Nanobody mutations at the interface with a KaiB domain-containing protein

The target was a KaiB domain-containing protein from the Patescibacteria group. Its binding site comprised one face of a helix and the neighbouring strands, where hydrophobic side chains lay among charged ones.

Target sequence: METPAILTQVILFISKNSIYTEITLREFKTVILELEKSQPFKAEIIDINERPDLAEKYKIEATPTLIIGNKRFIGEPKAEDILRIVQSDTLSLPT

Starting nanobody (VHH): QVQLVESGGGLVQAGGSLRLSCAASGATDSDFFITWFRQAPGKEREFVAAVSGKGYFTTYLPSVKGRFTISRDNAKNTVYLQMSSLKPEDTAVYYCGGDSESVFSYESEYKYWGQGTQVTVSS

The predicted pose of the binder on its target:
């Protein structure tokens, strides 16, 4: 049909039982604040234990996993590395 | 200096709705995270919801997700918390806090705080 994604999707999948969740959230906040300067998007955090349906839909096999548009970052996020990749390879969701 | 003022609290019956406002004033040409917290008597302050500077990211305490909606209107320098399906457990003083960087922290490390608005949900 239609309804291509006009806005970049940003989704952080976590497990709240992880002892590293605070570090993950800090790096994620940094990514969000920098991305807002350059483009609109829609972002959310999903706990895979609360929404296993979404974890299955997005084929999440490990946490944390950060999805930005068509990019997937598995493992503990490093905001500098993520932003460098996203900004140098600025790929929106395909039409 | 930024000042935050909460409003919209009151007494409401269970199942009811309220909309809280967090109005920012002062030097507010920066977009930053605004976070709602609440504190019931005898309890620690509890994160409720946060919204990023341009509103592209929102997050919620699990027990309020689906019932509360946070939004912002940057033309008015105001953040709203729309509360629906209210429960007696939602009774608390609601505070908004702000910081230019990491404002959806679950802790009280916010640079700017409001004075609070009381929400009381009767059974």

All structures and outcomes came from computation, and none was measured experimentally. Residues were numbered sequentially along each chain, not by an antibody scheme.

At the start, the binder's CDR1 rested on the helix through Phe33, CDR2 reached from target Glu36 to the strand around Ala43, and CDR3 placed Phe104 and Tyr106 against target Leu25. Each variant was made from, and compared with, the best design so far, called the parent.

1. F57V/S102R changed binder Phe57, which lay against target Phe28, Ala43, Glu44 and Ile45, and binder Ser102, which grazed target Lys29. Predicted affinity fell. The variant could not be placed reliably on the target. Valine may have been too short to span helix and strand, though the bulky arginine could also have been responsible.

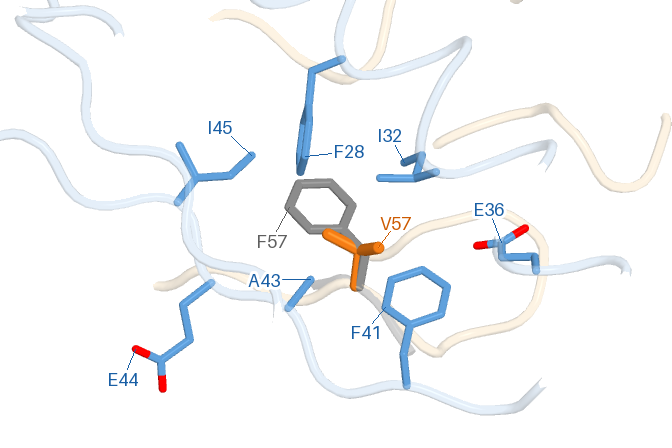
F57V near target Phe28, Ala43 and Ile45, with the old side chain gray, the new one orange and target residues blue. Dashes in these pictures mark polar contacts in a single prediction; the discussion ignores those that don't recur across predictions.

2. Y56G removed the side chain of binder Tyr56, which contacted target Glu36, Pro40 and Phe41 and shared a backbone hydrogen bond with target Ala43. By the model, this variant was less likely to bind. No dependable pose emerged, suggesting that this particular parent needed either the ring's packing or a backbone stiffer than glycine's.

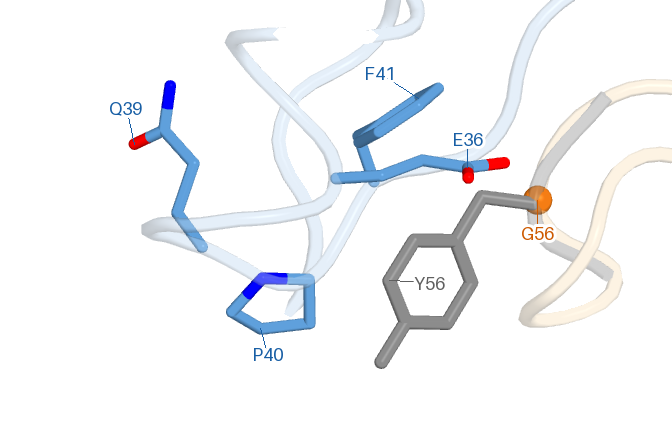
Y56G beside target Glu36, Pro40 and Phe41.

3. K54H/Y56V/E101V replaced the same tyrosine, along with binder Lys54, whose backbone bonded to target Glu36, and binder Glu101, which had no lasting contact. The model rated binding less likely. With the binder's position uncertain, no contacts were available to show which mutation mattered.

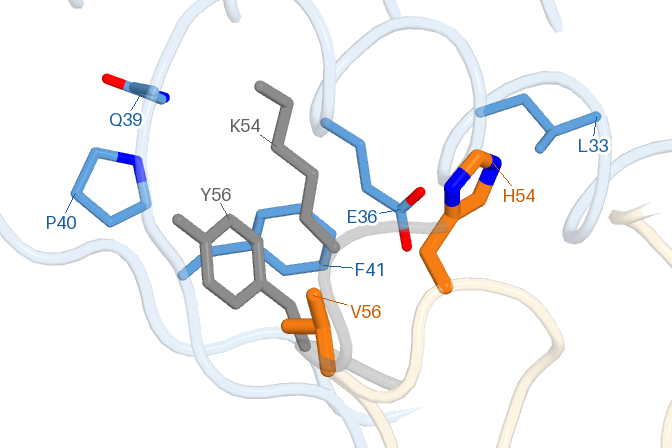
Y56V and K54H near target Leu33, Glu36, Pro40 and Phe41.

4. F33M/S52G/G55V altered three binder residues facing the helix. Phe33 had covered target Ile32 and Leu33, Ser52 had hydrogen-bonded to target Glu36, and Gly55 had brushed that glutamate. Predicted affinity dropped, and no convincing complex formed. Losing the ring, losing the hydroxyl and crowding the CDR2 turn were all plausible causes.

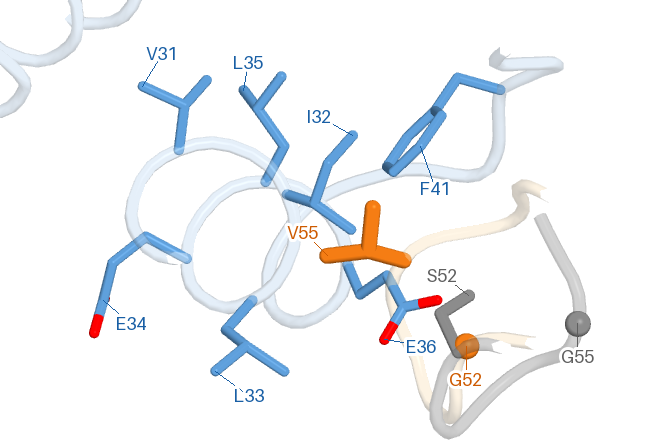
G55V and S52G, laid onto the parent's pose, near target Ile32, Leu33 and Glu36.

5. D31S/F57L changed binder Asp31, which had no stable partner, and binder Phe57, seated between target Phe28 and the strand. Predicted affinity rose, and this variant became the parent. Leu57 kept the ring's contacts and added target Ile32, while Ser31 just reached target Leu33. CDR3 also gained contacts: Ser102 and Ser105 hydrogen-bonded to target Lys29 and Glu22, respectively, and Val103 met target Arg26. Leucine probably fitted the hydrophobic groove well, but its effect was not separated from that of removing the aspartate's charge.

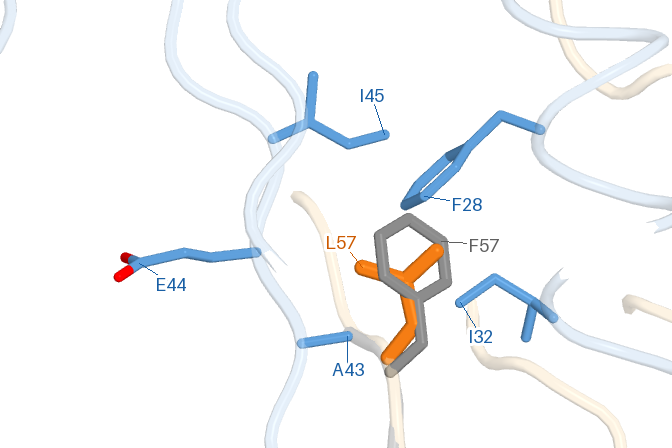
F57L among target Phe28, Ile32, Ala43 and Ile45.

6. S100I/E101D/E107K involved three CDR3 residues, of which only Ser100 lightly touched the target, at Leu33. Predicted affinity held about level, and the parent was retained. None of the new residues engaged the target consistently. Binder Lys54 gained a bond to the backbone of target Glu36, perhaps offsetting lost CDR3 contacts with target Arg26 and Lys29.

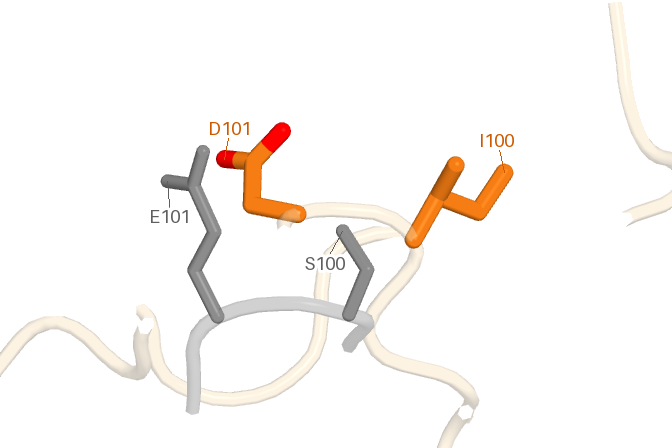
S100I and E101D, with no target residue near enough to draw.

7. D99N neutralized binder Asp99, whose backbone hydrogen-bonded to target Lys29. The variant was less likely to bind, by the model. That bond disappeared, as did the bond from binder Ser105 to target Glu22 and the contact of binder Pro62 with target Glu50. The carboxylate may have shaped CDR3 or attracted the nearby lysine.

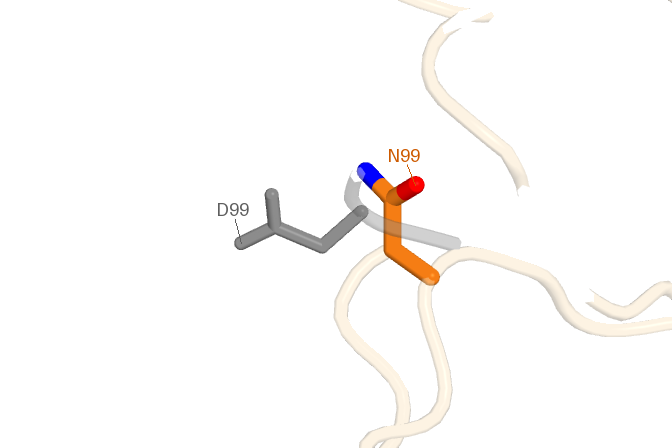
D99N, with no target residue within drawing range.

8. L57M/S100I/S102E replaced binder Leu57 in the groove, Ser100 near target Leu33, and Ser102, whose backbone bonded to target Lys29. A fall in predicted affinity followed. Met57 kept most of the packing, but neither new CDR3 residue held a contact, and binder Tyr56 lost its backbone bond to target Ala43. Both loops appeared disturbed, with no single mutation clearly responsible.

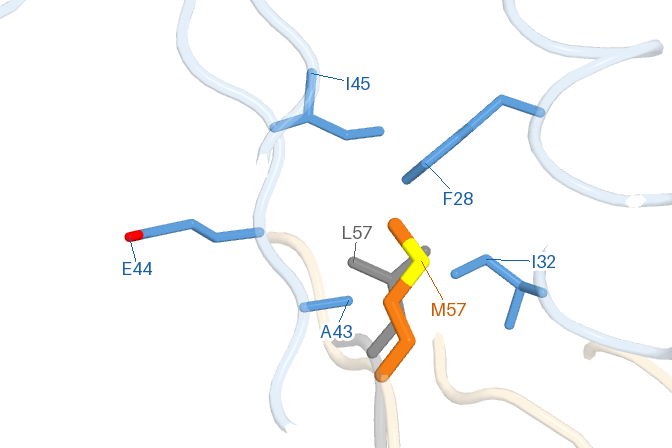
L57M among target Phe28, Ile32, Ala43 and Ile45.

9. S52P put proline where binder Ser52 had hydrogen-bonded to target Glu36. Binding became less likely, by the model. The bond was gone, and binder Leu57 came away from target Phe28 and Ile32. Proline cannot donate a hydrogen bond and restricts the backbone, so it probably both removed an anchor and shifted CDR2.

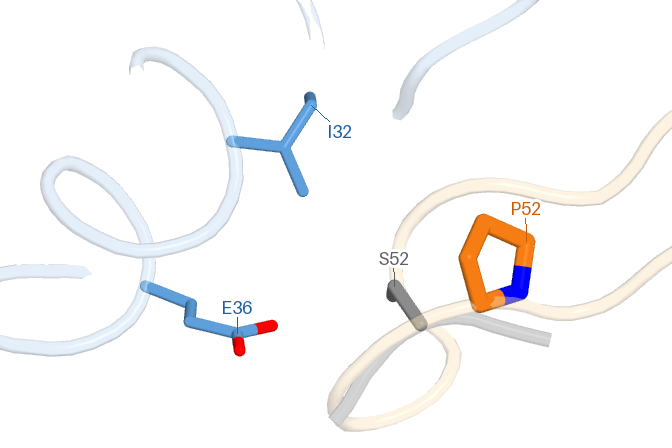
S52P beside target Ile32 and Glu36.

10. Y56W/Y106Q enlarged binder Tyr56, which lay over target Glu36, Pro40 and Phe41, and replaced binder Tyr106, which skimmed target Glu22. Predicted affinity fell. Trp56 added target Gln39 but lost its backbone bond to Glu36, and Gln106 found no partner. CDR3 gained a salt bridge to target Arg26 while losing hydrogen bonds to target Lys29 and Glu22. The new contacts apparently did not repay the losses.

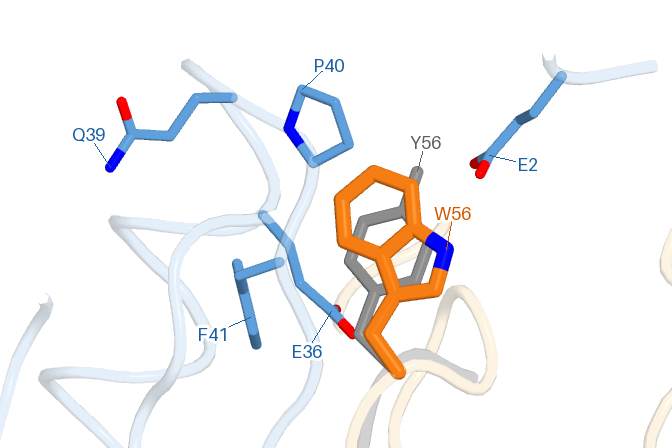
Y56W near target Glu36, Gln39, Pro40 and Phe41.

11. L57A shortened binder Leu57, which touched target Phe28, Ile32, Ala43, Glu44 and Ile45. The model judged this variant less likely to bind and could not settle on a pose. A methyl group probably left the groove underfilled, in line with the earlier valine variant.

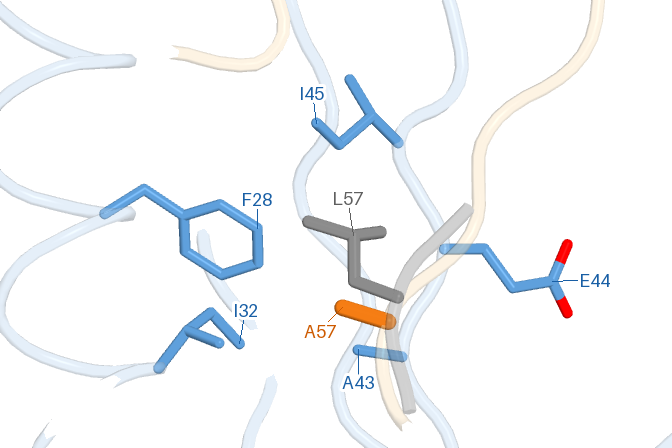
L57A among target Phe28, Ile32, Ala43 and Ile45.

12. Y56Q/Y106F exchanged the binder's tyrosines lying on target Pro40 and near target Glu22. Predicted affinity declined. Yet Gln56 kept the old contacts and added a bond to the backbone of target Phe41, while Phe106 packed against target Ile14, Lys16 and Leu25. Apart from a lost bond between binder Ser105 and target Glu22, the contacts did not explain the result.

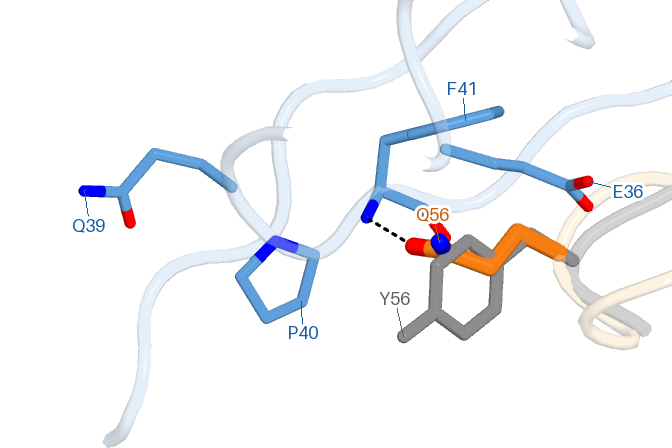
Y56Q beside target Glu36, Pro40 and Phe41.

13. S31T/F33M/S105N changed binder Ser31, at the edge of target Leu33; binder Phe33, spread over target Lys29, Ile32 and Leu33; and binder Ser105, bonded to target Glu22. By the model, binding was less likely. Thr31 behaved like serine, but Met33 and Asn105 lost their contacts. A flat ring may have suited the helix better than flexible methionine, although F33M was never tested alone.

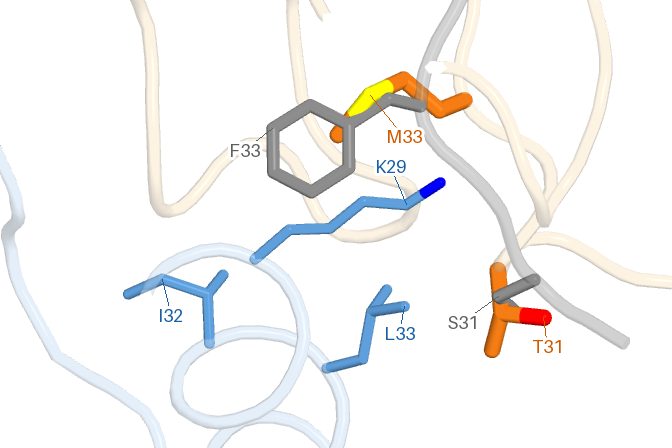
F33M and S31T near target Lys29, Ile32 and Leu33.

14. Y56G/E101D/E107K took the binder's Tyr56 ring off target Glu36, Pro40 and Phe41 and changed two CDR3 glutamates that lacked regular contacts. Predicted affinity rose, and all three mutations passed into the new parent. Gly56 kept its backbone bonds to target Glu36 and Ala43, while binder Gly55 and Ser31 gained backbone bonds to target Glu36 and Lys29, respectively. Asp101 settled against target Arg26, and Lys107 grazed target Glu22, both pairing opposite charges. Glycine may have let the turn close around Glu36. Since Y56G alone had hurt the starting design, and the other two mutations had brought no gain alongside S100I, the benefit seemed to depend on context.

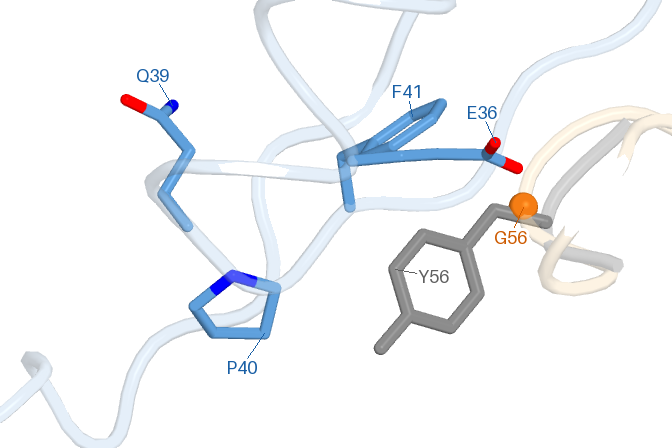
Y56G near target Glu36, Gln39, Pro40 and Phe41.

15. V103I added one carbon to binder Val103, which nestled against target Leu25, Phe28 and Lys29 and shared a backbone hydrogen bond with Leu25. Predicted affinity went down. Ile103 still touched target Phe28 and Lys29 but lost both interactions with Leu25, suggesting that the extra bulk pushed the loop off the helix.

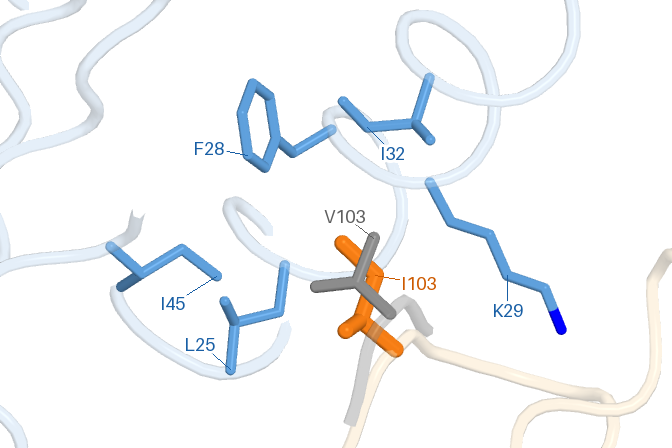
V103I among target Leu25, Phe28 and Lys29.

16. F104V trimmed binder Phe104, which rested on target Leu25 and Ile45. The variant was more likely to bind, by the model, and became the parent. Val104 kept only the Leu25 contact, binder Tyr106 joined it there, and binder Ser102 replaced Ser105 in bonding to target Glu22. The smaller side chain probably allowed CDR3 to sit better along the helix.

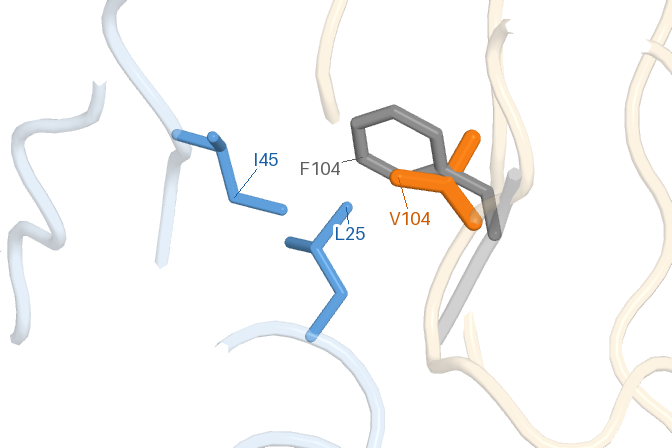
F104V beside target Leu25 and Ile45.

17. V103I/V104F/K107E enlarged both binder valines on target Leu25 and reversed the charge of binder Lys107, which had no persistent contact. Predicted affinity fell sharply. Phe104 regained target Ile45, but Ile103 only brushed target Phe28 and Ile45. Binder Thr58 and Thr59 lost their hydrogen bonds to the target strand, and binder Lys65 lost its salt bridge to target Glu44. Two larger neighbours may have levered the binder off the strand, though the charge reversal could have contributed.

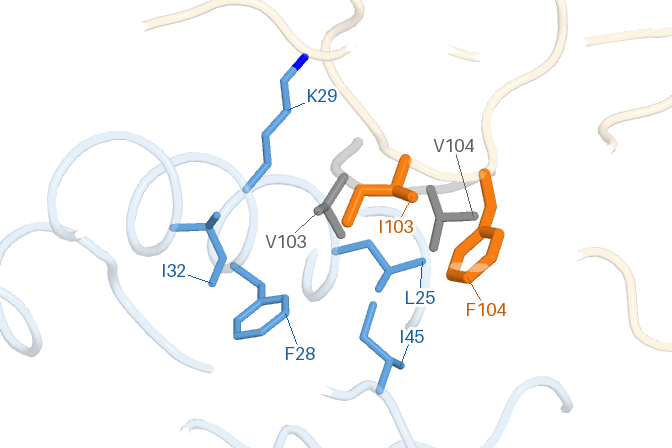
V103I and V104F near target Leu25, Phe28, Lys29 and Ile45.

The best design was variant 16, which carried D31S/Y56G/F57L/E101D/F104V/E107K. By the model, it was far more likely to bind than the start, although confidence in its interface was only moderate.

Final sequence: QVQLVESGGGLVQAGGSLRLSCAASGATDSSFFITWFRQAPGKEREFVAAVSGKGGLTTYLPSVKGRFTISRDNAKNTVYLQMSSLKPEDTAVYYCGGDSDSVVSYKSEYKYWGQGTQVTVSS

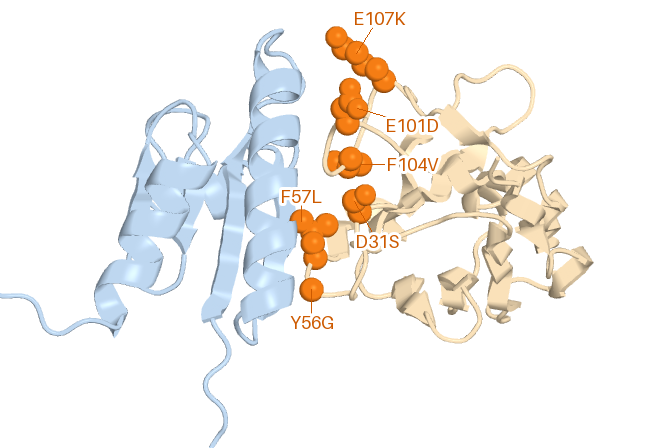
The final complex, with the target pale blue, the binder pale orange and side chains differing from the start as orange spheres.

Overall, the predictions favored hydrophobic side chains of the proper size on the binder: leucine at 57 between the target's helix and strand, valines at 103 and 104 around target Leu25, and probably an aromatic ring at 33 over target Ile32 and Leu33. They also favored binder Ser52 and a glycine-rich CDR2 turn bonding to target Glu36, retention of binder Asp99, and bonds from binder Thr58, Thr59 and Lys65 to the target strand. Binder Ser31, Gly56, Asp101 and Lys107 were supported only in combinations. The predictions disfavored a very short side chain at binder position 57, proline at 52, asparagine at 99 and extra bulk at 103 or 104.